# Substitutions in a minibinder against a bacterial BamD-like protein

Target, a bacterial outer membrane lipoprotein BamD-like domain-containing protein (possibly one domain of it): MQDSNCAPGIVWQTEPEIALQEARDTHRLSYVFVYRPGCPGCRLMDEGTLRKSPVRQALAHWVCLRLTEHHPFAQARDLFWYPEHLTLDPSGGLLRRHSGYLPADEFIPWLLLAEGDQALRRARYEQATDYFSRVTASYPASGWAPEAVYWLGAASYLATDSAVELHRHWRVLRQRYPDSLWAHKVQADWRMPEVR

Starting minibinder, 89 residues: MAILETEDNDENIIMAKEFIRAVLEGLKEGKVTREEAVEYFMELPDAVKHIVAHLLRKLAKAEKDPEERKSLEDLLELLLEAEERERRR

A model of the two together, with the target as the first chain:
């Protein structure tokens, strides 16, 4: 029973300063798992999702940091829901935040979105399309899949300068996920404010 | 600017091109401040912001006039810094 907090394939840091320095030095993303003792969702993560081989493989190239809700790092970020998941870029800047339990088939695509986000920020557009397409190909039923198709369309345009590529993906978005927030976002209605 | 004249049917690409054209003209004519340019940029849909940055990079790289190239680079830097500040909040 005392081994329930083991995720043997994941190397957990517990000191944010050391973890962030390692991420900077090795140019890796960081996953931060913030938990509250006695939290059922936190237990489901520890005993389920974080033990699964596909999750361990997905996190193999990440710096992984595990903190209680009481840690000053967590307190400084105004967290209200547990478990709380953060993804950070190599400099410690926030990429994504999500509250609550994530089963493996939701957790892995969430990580892929963060990797795609970082690639987009670095103007590595072909790399971004690789990350987003892995979500759409391998996790089409995930709650993250509509967002992945949205970004896949944008990244494909950025990589090729081809509106055809953008339209190809955003058509899939409207056809496969018509009720999603992301399908609605491909109908742009913003207008430049009138200037005089 | 030939890059901004490429015909595209996509509303998001058109929006990005219109934003760049309007802001550059407004800044040159004194009708748009740097703070207003940032405000307008931050209101764009997220994908459009990436398209704007991409097109500005291409415009700056293609610009032969050093003064115009610097103006484009300064605008790009201004917008990217504003987006980075927003992400840290």
């Amino acid at each position: 029973m005392q081994d329930s907090n083991c995720a043997p394939g994941i190397v957990w840091q517990t000191e944010p300063e050391i973890a962030l320095q390692e991420a900077r030095d090795t140019h890796r993303l960081s996953y931060v798992f913030v938990y509250r003792p006695g939290c059922p969702g936190c237990r489901l993560m520890d005993e389920g999702t974080l033990r699964k081989s596909p999750v361990r493989q997905a996190l193999a190239h990440w710096v992984c940091l595990r903190l209680t809700e009481h840690h000053p790092f967590a307190q400084a970020r105004d967290l209200f829901w547990y478990p709380e998941h953060l993804t950070l870029d190599p400099s410690g800047g926030l990429l994504r935040r999500h509250s609550g339990y994530l089963p493996a088939d939701e957790f892995i695509p969430w990580l892929l979105l963060a990797e795609g986000d970082q690639a987009l920020r670095r103007a590595r557009y072909e790399q971004a399309t690789d990350y987003f397409s892995r979500v759409t190909a391998s996790y089409p039923a995930s709650g993250w899949a509509p967002e992945a198709v949205y970004w896949l369309g944008a990244a494909s345009y950025l990589a090729t300068d081809s509106a055809v590529e953008l339209h190809r993906h955003w058509r899939v978005l409207r056809q496969r996920y018509p009720d999603s927030l992301w399908a609605h976002k491909v109908q742009a209605d913003w207008r430049m404010p009138e200037v005089r | 600017m030939a890059i901004l004249e490429t015909e595209d049917n996509d509303e998001n690409i058109i929006m990005a091109k219109e934003f760049i054209r309007a802001v550059l003209e407004g800044l040159k004519e004194g009708k748009v401040t740097r703070e207003e340019a940032v405000e307008y940029f931050m209101e764009l849909p997220d994908a459009v912001k990436h398209i704007v940055a991409h097109l500005l990079r291409k415009l700056a790289k293609a610009e032969k006039d050093p003064e115009e190239r610097k103006s484009l680079e300064d605008l790009l830097e201004l917008l990217l810094e504003a987006e980075e500040r927003e992400r840290r909040r």

The site was a largely helical surface of the target, rich in aromatic and aliphatic side chains. Binder helix 3 lay across target L120, Y125, Y150, W151, Y157, L158 and W170 and made polar contacts with target D161 in a loop. The binder's N-terminal loop met target A163 and H167, while helices 1 and 2 and neighbouring loops touched the target's C-terminal stretch around W190 and M192. Binder helix 4 reached target R121.

All structures were predicted, and effects on binding were computed from them, not measured. Each variant was made from, and compared with, the best design up to that point, called the working design.

## 1. M15Q+F19Y

The pair M15Q+F19Y, in binder helix 1, came out ahead of the starting design in the prediction. M15 had rested against target A188 and W190, and glutamine retained only W190. F19 had grazed target W190 and M192, whereas tyrosine settled against W190, and binder E18 gained contact with target M192. Closer packing along the target's C-terminal stretch may explain the gain, although neither substitution was tested alone. Both were carried forward.

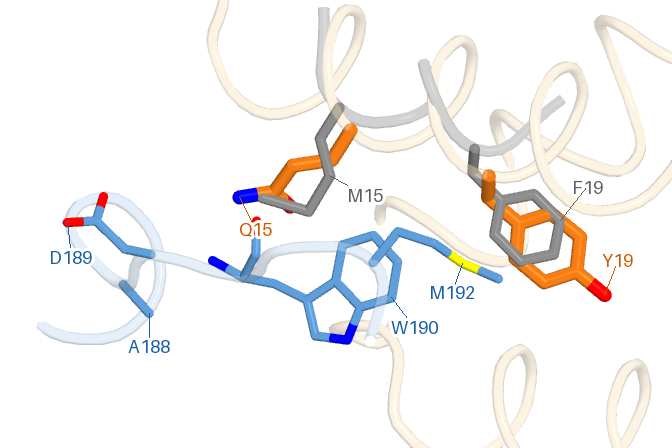
M15Q+F19Y beside target A188, D189, W190 and M192, with old side chains in gray, new ones in orange and target residues in blue. These views use one predicted model apiece and draw its polar contacts as dashes; some don't hold up in repeat predictions, and the text doesn't count them.

## 2. D10R

Computed binding fell sharply with D10R, in the binder's N-terminal loop. The aspartate had lain against target H167 and hydrogen-bonded to it, and the arginine variant could not be placed reliably on the target. A short carboxylate can accept a hydrogen bond from histidine, a role that a long, positive side chain probably could not fill. D10 was retained.

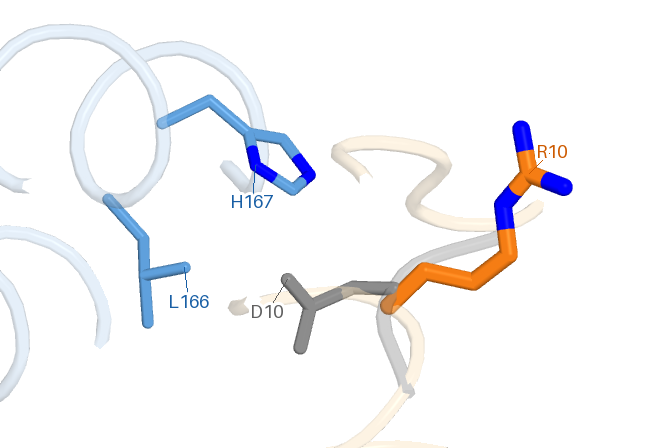
D10R overlaid on the earlier design's pose, near target L166 and H167.

## 3. I51L

I51L, in binder helix 3, was predicted to weaken binding and was not kept. Isoleucine had packed against target Y157, but leucine left the binding mode uncertain. Since the two are alike in size and hydrophobicity, the fit against this ring may depend on the β-branched shape of isoleucine.

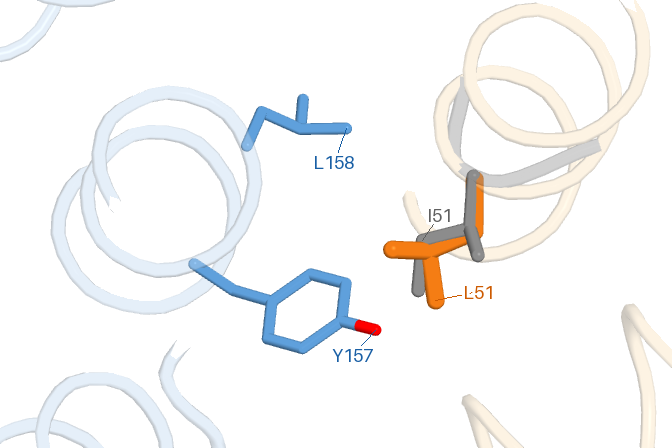
I51L with target Y157 and L158.

## 4. D10Y+R57I

Combining D10Y in the N-terminal loop with R57I in helix 3 put the binder far behind in the prediction. D10 had hydrogen-bonded to target H167, and R57 to target Y125. No dependable complex emerged for the variant, which was discarded. Loss of the aspartate would be consistent with the D10R result, but isoleucine also lacks the hydrogen-bonding group of arginine, so either substitution or both could be responsible.

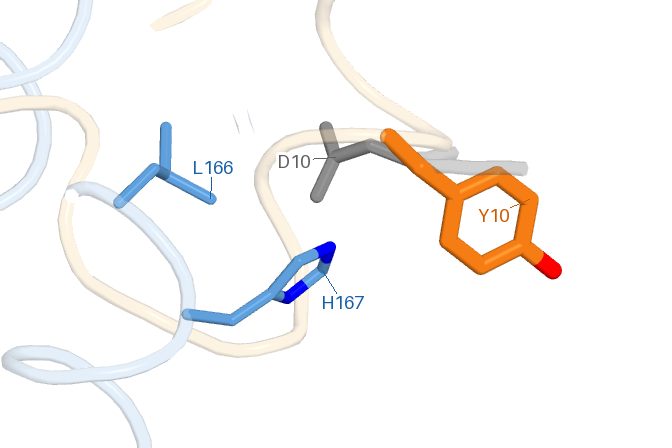
D10Y superimposed on the earlier design's pose, with target L166 and H167.

## 5. H50Q

H50Q, in binder helix 3, left computed binding about the same. Histidine had contacted target L120 and W151, while glutamine reached only W151. The salt bridge between binder R87 and target D89 also disappeared. The imidazole ring thus seemed dispensable, but glutamine offered no advantage and H50 stayed.

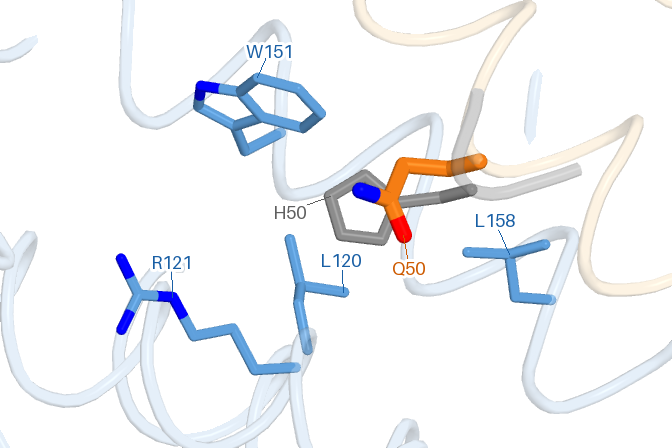
H50Q among target L120, R121, W151 and L158.

## 6. E43D

The prediction was essentially unmoved by E43D, in binder helix 2. Glutamate had only brushed target W190 and P193, and the shorter aspartate brushed W190 alone. Keeping the charge at so peripheral a position probably changed little for the target. The substitution was not adopted.

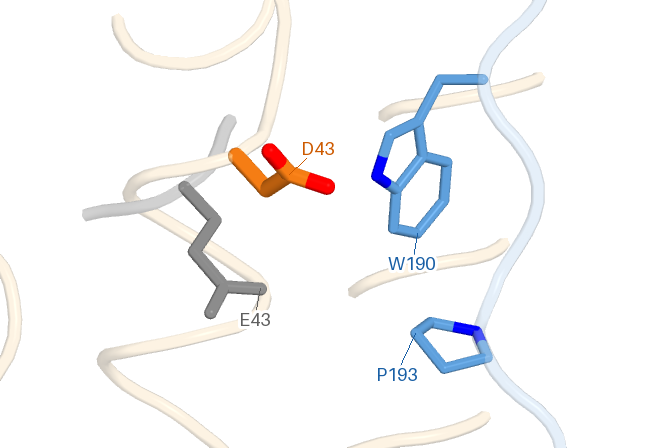
E43D near target W190 and P193.

## 7. E11D+A22K

E11D+A22K, both in binder helix 1, came out level with the working design in the prediction. E11 had been close to the like-charged target D189, and aspartate made no persistent contact. Lysine at position 22 lay against target M192, as alanine had. Any relief of charge repulsion was apparently small or offset by the other substitution, and neither was kept.

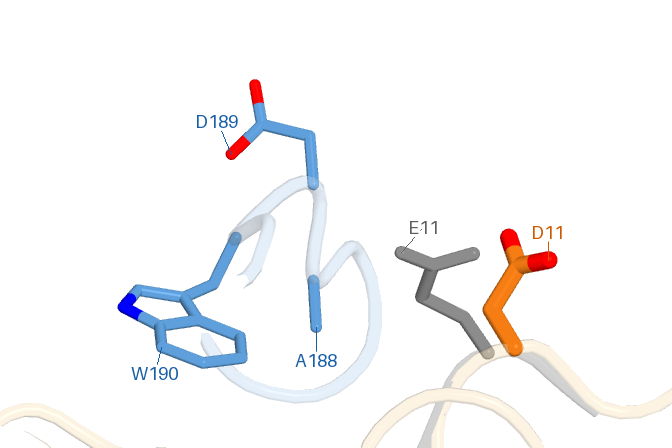
E11D with target A188, D189 and W190.

## 8. H50L

Computed binding went down with H50L, in binder helix 3. Leucine preserved the contacts with target L120 and W151 and added L158, while binder D10 and I13 both gained target L166. However, binder E18 lost target M192, binder P45 lost target W190, and binder R87 lost its salt bridge to target D89. In this design, the losses elsewhere may have outweighed the added hydrophobic packing. Histidine was retained.

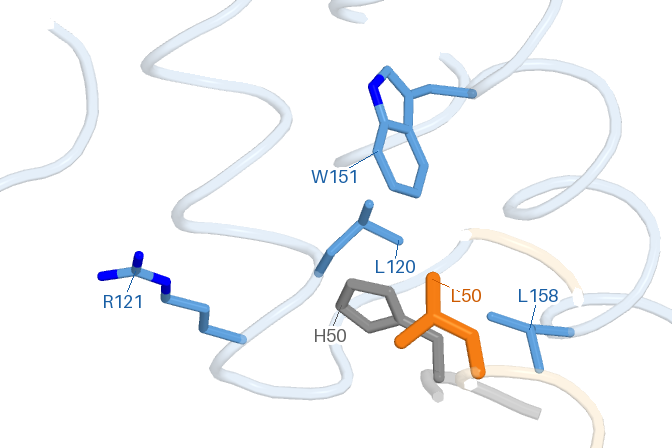
H50L among target L120, R121, W151 and L158.

## 9. V32L

V32L, in the loop after binder helix 1, was expected neither to help nor to hurt. A glancing contact with target V195 gave way to an equally faint one with target M192, and binder R87 lost a hydrogen bond to the backbone of target L94. The position appeared too marginal for an extra carbon to matter, and the working design was unchanged.

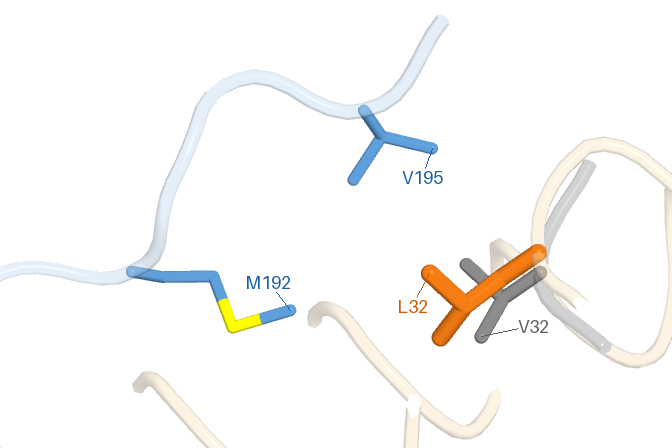
V32L near target M192 and V195.

## 10. A47S

A47S, near the start of binder helix 3, was predicted to weaken binding greatly. Alanine had sat against target Y150 and W170, with a backbone hydrogen bond to Y150. The serine variant had no well-defined placement and was dropped. A plausible reason is that a hydroxyl among these aromatic rings would give up water without finding a good partner.

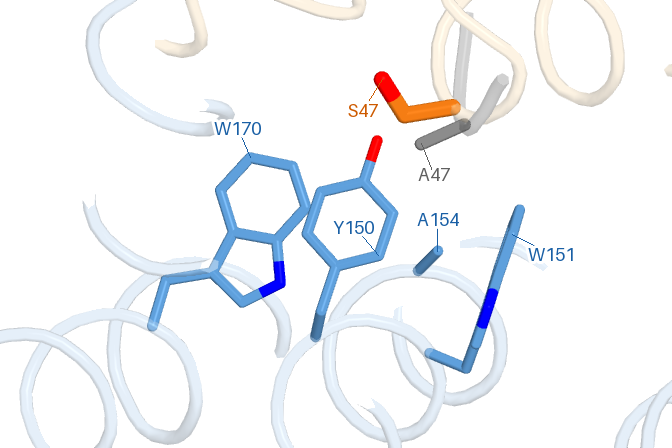
A47S overlaid on the earlier design's pose, with target Y150, W151, A154 and W170.

## 11. L44Y

L44Y, in the loop leading into binder helix 3, came out behind in the prediction. Tyrosine lay against target W190, just as leucine had. Binder D10 gained contact with target L166, and binder E18 lost target M192. The bulkier ring may have disturbed the fit along the target's C-terminal stretch, and it was not carried forward.

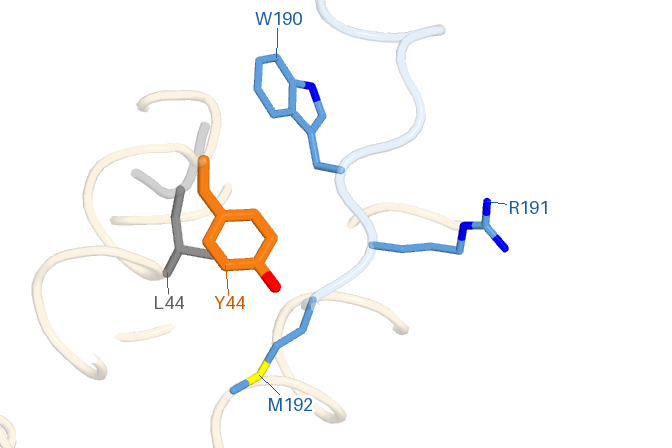
L44Y beside target W190, R191 and M192.

## 12. D8E+H54Q

With D8E+H54Q, in the binder's N-terminal loop and helix 3, computed binding dropped steeply. D8 had made only slight contact with target A163, whereas H54 had packed against target Y125 and L158 and hydrogen-bonded to target D161. The variant could not be positioned with confidence and was set aside. Loss of histidine, which offers a flat ring and a polar group together, was the likelier cause, but this variant did not separate the two substitutions.

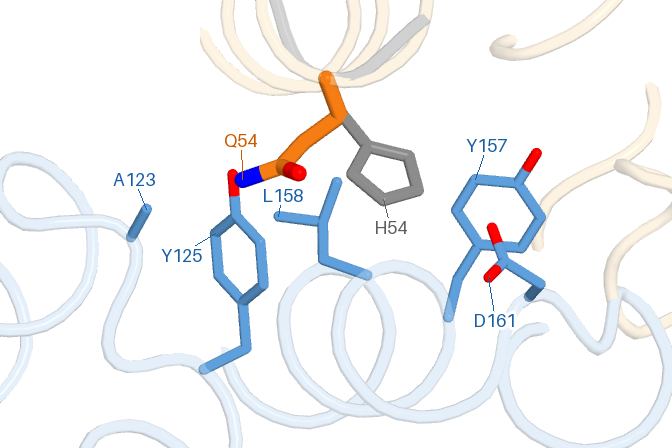
H54Q superimposed on the earlier design's pose, with target Y125, Y157, L158 and D161.

## 13. L44T

L44T, in the loop leading into binder helix 3, was predicted to strengthen binding. Threonine contacted target W190 as leucine had, so the contacts did not explain the gain. Taken with L44Y, the result suggested that a compact side chain suits this loop. The variant became the working design.

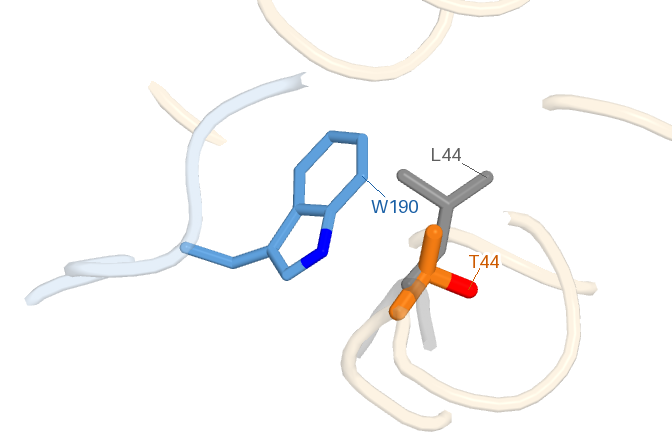
L44T beside target W190.

## 14. I13Q+Y19W

The helix 1 pair I13Q+Y19W was expected to hurt binding severely. Binder I13 had packed against target Y157 and A163; glutamine stayed on Y157 and hydrogen-bonded to it but lost A163. Binder Y19 had by then been touching target W190 and M192, and tryptophan kept only M192.

The binder also shifted. Its N12 moved from target W170 to W190, its A22 moved from target M192 to V195, its Y40 gained target V195, and its D10 no longer packed against target H167. Added polarity at position 13, added bulk at position 19, or both may have displaced it. Neither substitution was kept.

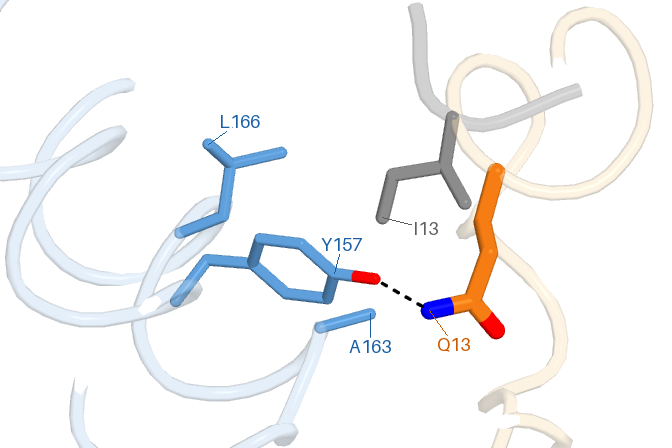
I13Q with target Y157, A163 and L166.

## 15. A47L

Computed binding rose markedly with A47L, in binder helix 3. Alanine had contacted target Y150 and W170. Leucine gave up Y150, including the backbone hydrogen bond, and nestled against target W151, A154 and W170. Together with A47S, this suggested a hydrophobic recess that disfavoured a hydroxyl and that alanine had underfilled.

The binder shifted as well, which may have contributed. Its D8 gained a hydrogen bond to target H167, and its H50 and K58 gained packing against target R121 and D161, respectively. Binder N12, I13 and A22 lost their respective contacts with target W170, A163 and M192. A47L was carried forward.

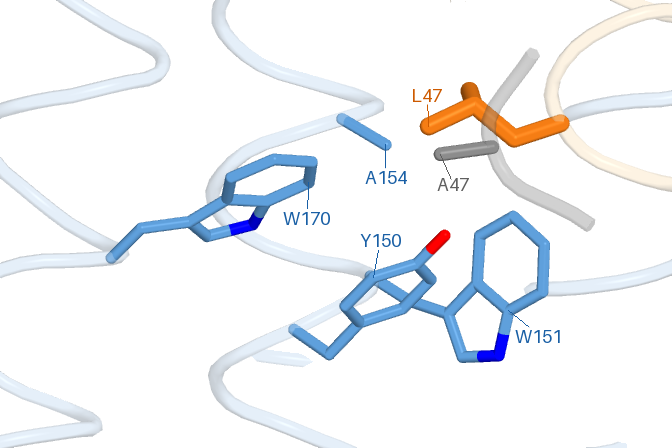
A47L among target Y150, W151, A154 and W170.

## 16. T6S

T6S, in the binder's N-terminal loop, made no appreciable difference to predicted binding. Neither threonine nor serine held a lasting contact with the target, so the missing methyl group presumably had no role at the interface. T6 was retained.

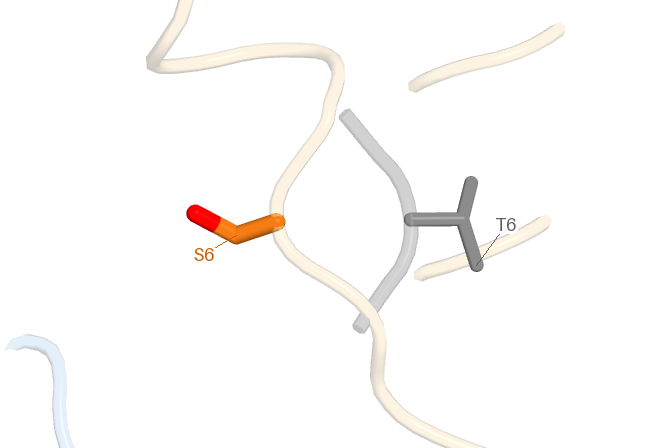
T6S with the old binder overlaid on the new pose and no target residue close enough to be drawn.

## 17. H50L

H50L, now made in the design carrying L44T and A47L, came out about even in the prediction. Histidine had contacted target L120, R121 and W151, whereas leucine touched only L120. The same substitution had lowered computed binding in variant 8, so its effect appeared to depend on the surrounding sequence and pose. It was again not adopted.

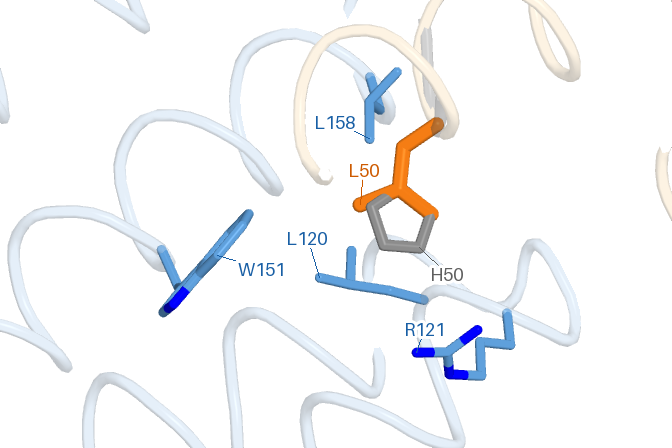
H50L with target L120, R121, W151 and L158.

## 18. D8E

Computed binding held steady with D8E alone, in the binder's N-terminal loop. Aspartate had lain against target A163 and hydrogen-bonded to target H167, while glutamate merely skimmed A163. Those contacts therefore seemed to add little. The result also pointed toward H54Q as the cause of the drop in variant 12, although the working design had changed in between. D8 was kept.

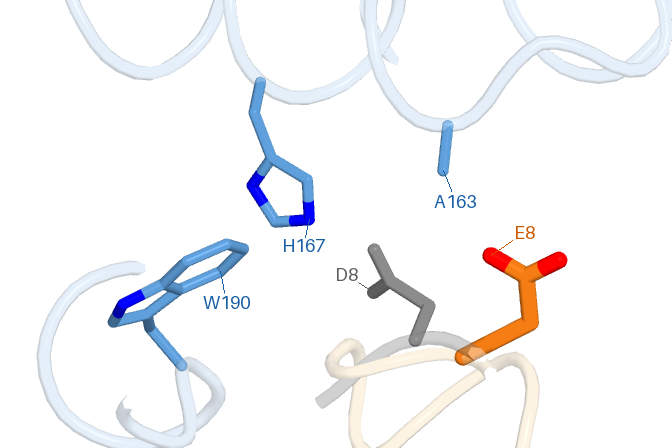
D8E near target A163, H167 and W190.

## Final design

The best design overall carried M15Q+F19Y+L44T+A47L. It came out far ahead of the starting design in the prediction, and its interface was modelled with confidence.

Final sequence: MAILETEDNDENIIQAKEYIRAVLEGLKEGKVTREEAVEYFMETPDLVKHIVAHLLRKLAKAEKDPEERKSLEDLLELLLEAEERERRR

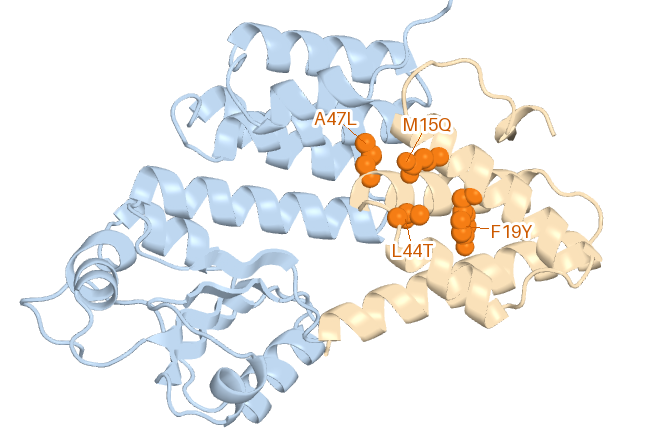
The whole final complex, with the target in pale blue, the binder in pale orange and the side chains of M15Q+F19Y+L44T+A47L as orange spheres.

## What the predictions favour against this target

The predictions favoured an interface centred on binder helix 3. The clearest preference was for a sizeable aliphatic side chain at position 47, with leucine against target W151, A154 and W170. Isoleucine was preferred to leucine at position 51, against target Y157. Histidine at position 54 appeared suited to spanning target Y125, L158 and D161, and arginine at position 57 hydrogen-bonded to target Y125, though neither was varied alone. Binder K58, which was never varied, formed a salt bridge with target D161.

Around this helix, the predictions favoured aspartate at binder position 10, a compact threonine at 44 and, less certainly, a hydrophobic residue at 13. Binder Q15 and Y19 were expected to help as a pair, although they, like T44, were not among the final contacts. In the final model, binder N9, E11, N12 and I14 engaged target D189 to R191, and binder E83, E84 and R87 reached target R121 and the target loop from D89 to L94. The contribution of these flanking contacts was not tested in that pose.

Conservative substitutions at binder positions 6, 8, 32 and 43 made little computed difference, and neither replacement of H50 improved on it. The predictions argued against a hydroxyl at position 47, arginine at 10 and a bulky ring at 44, as well as the pairs D10Y+R57I, D8E+H54Q and I13Q+Y19W. Overall, they favoured filling the hydrophobic space between target W151 and W170 while preserving the polar contacts with target Y125 and D161.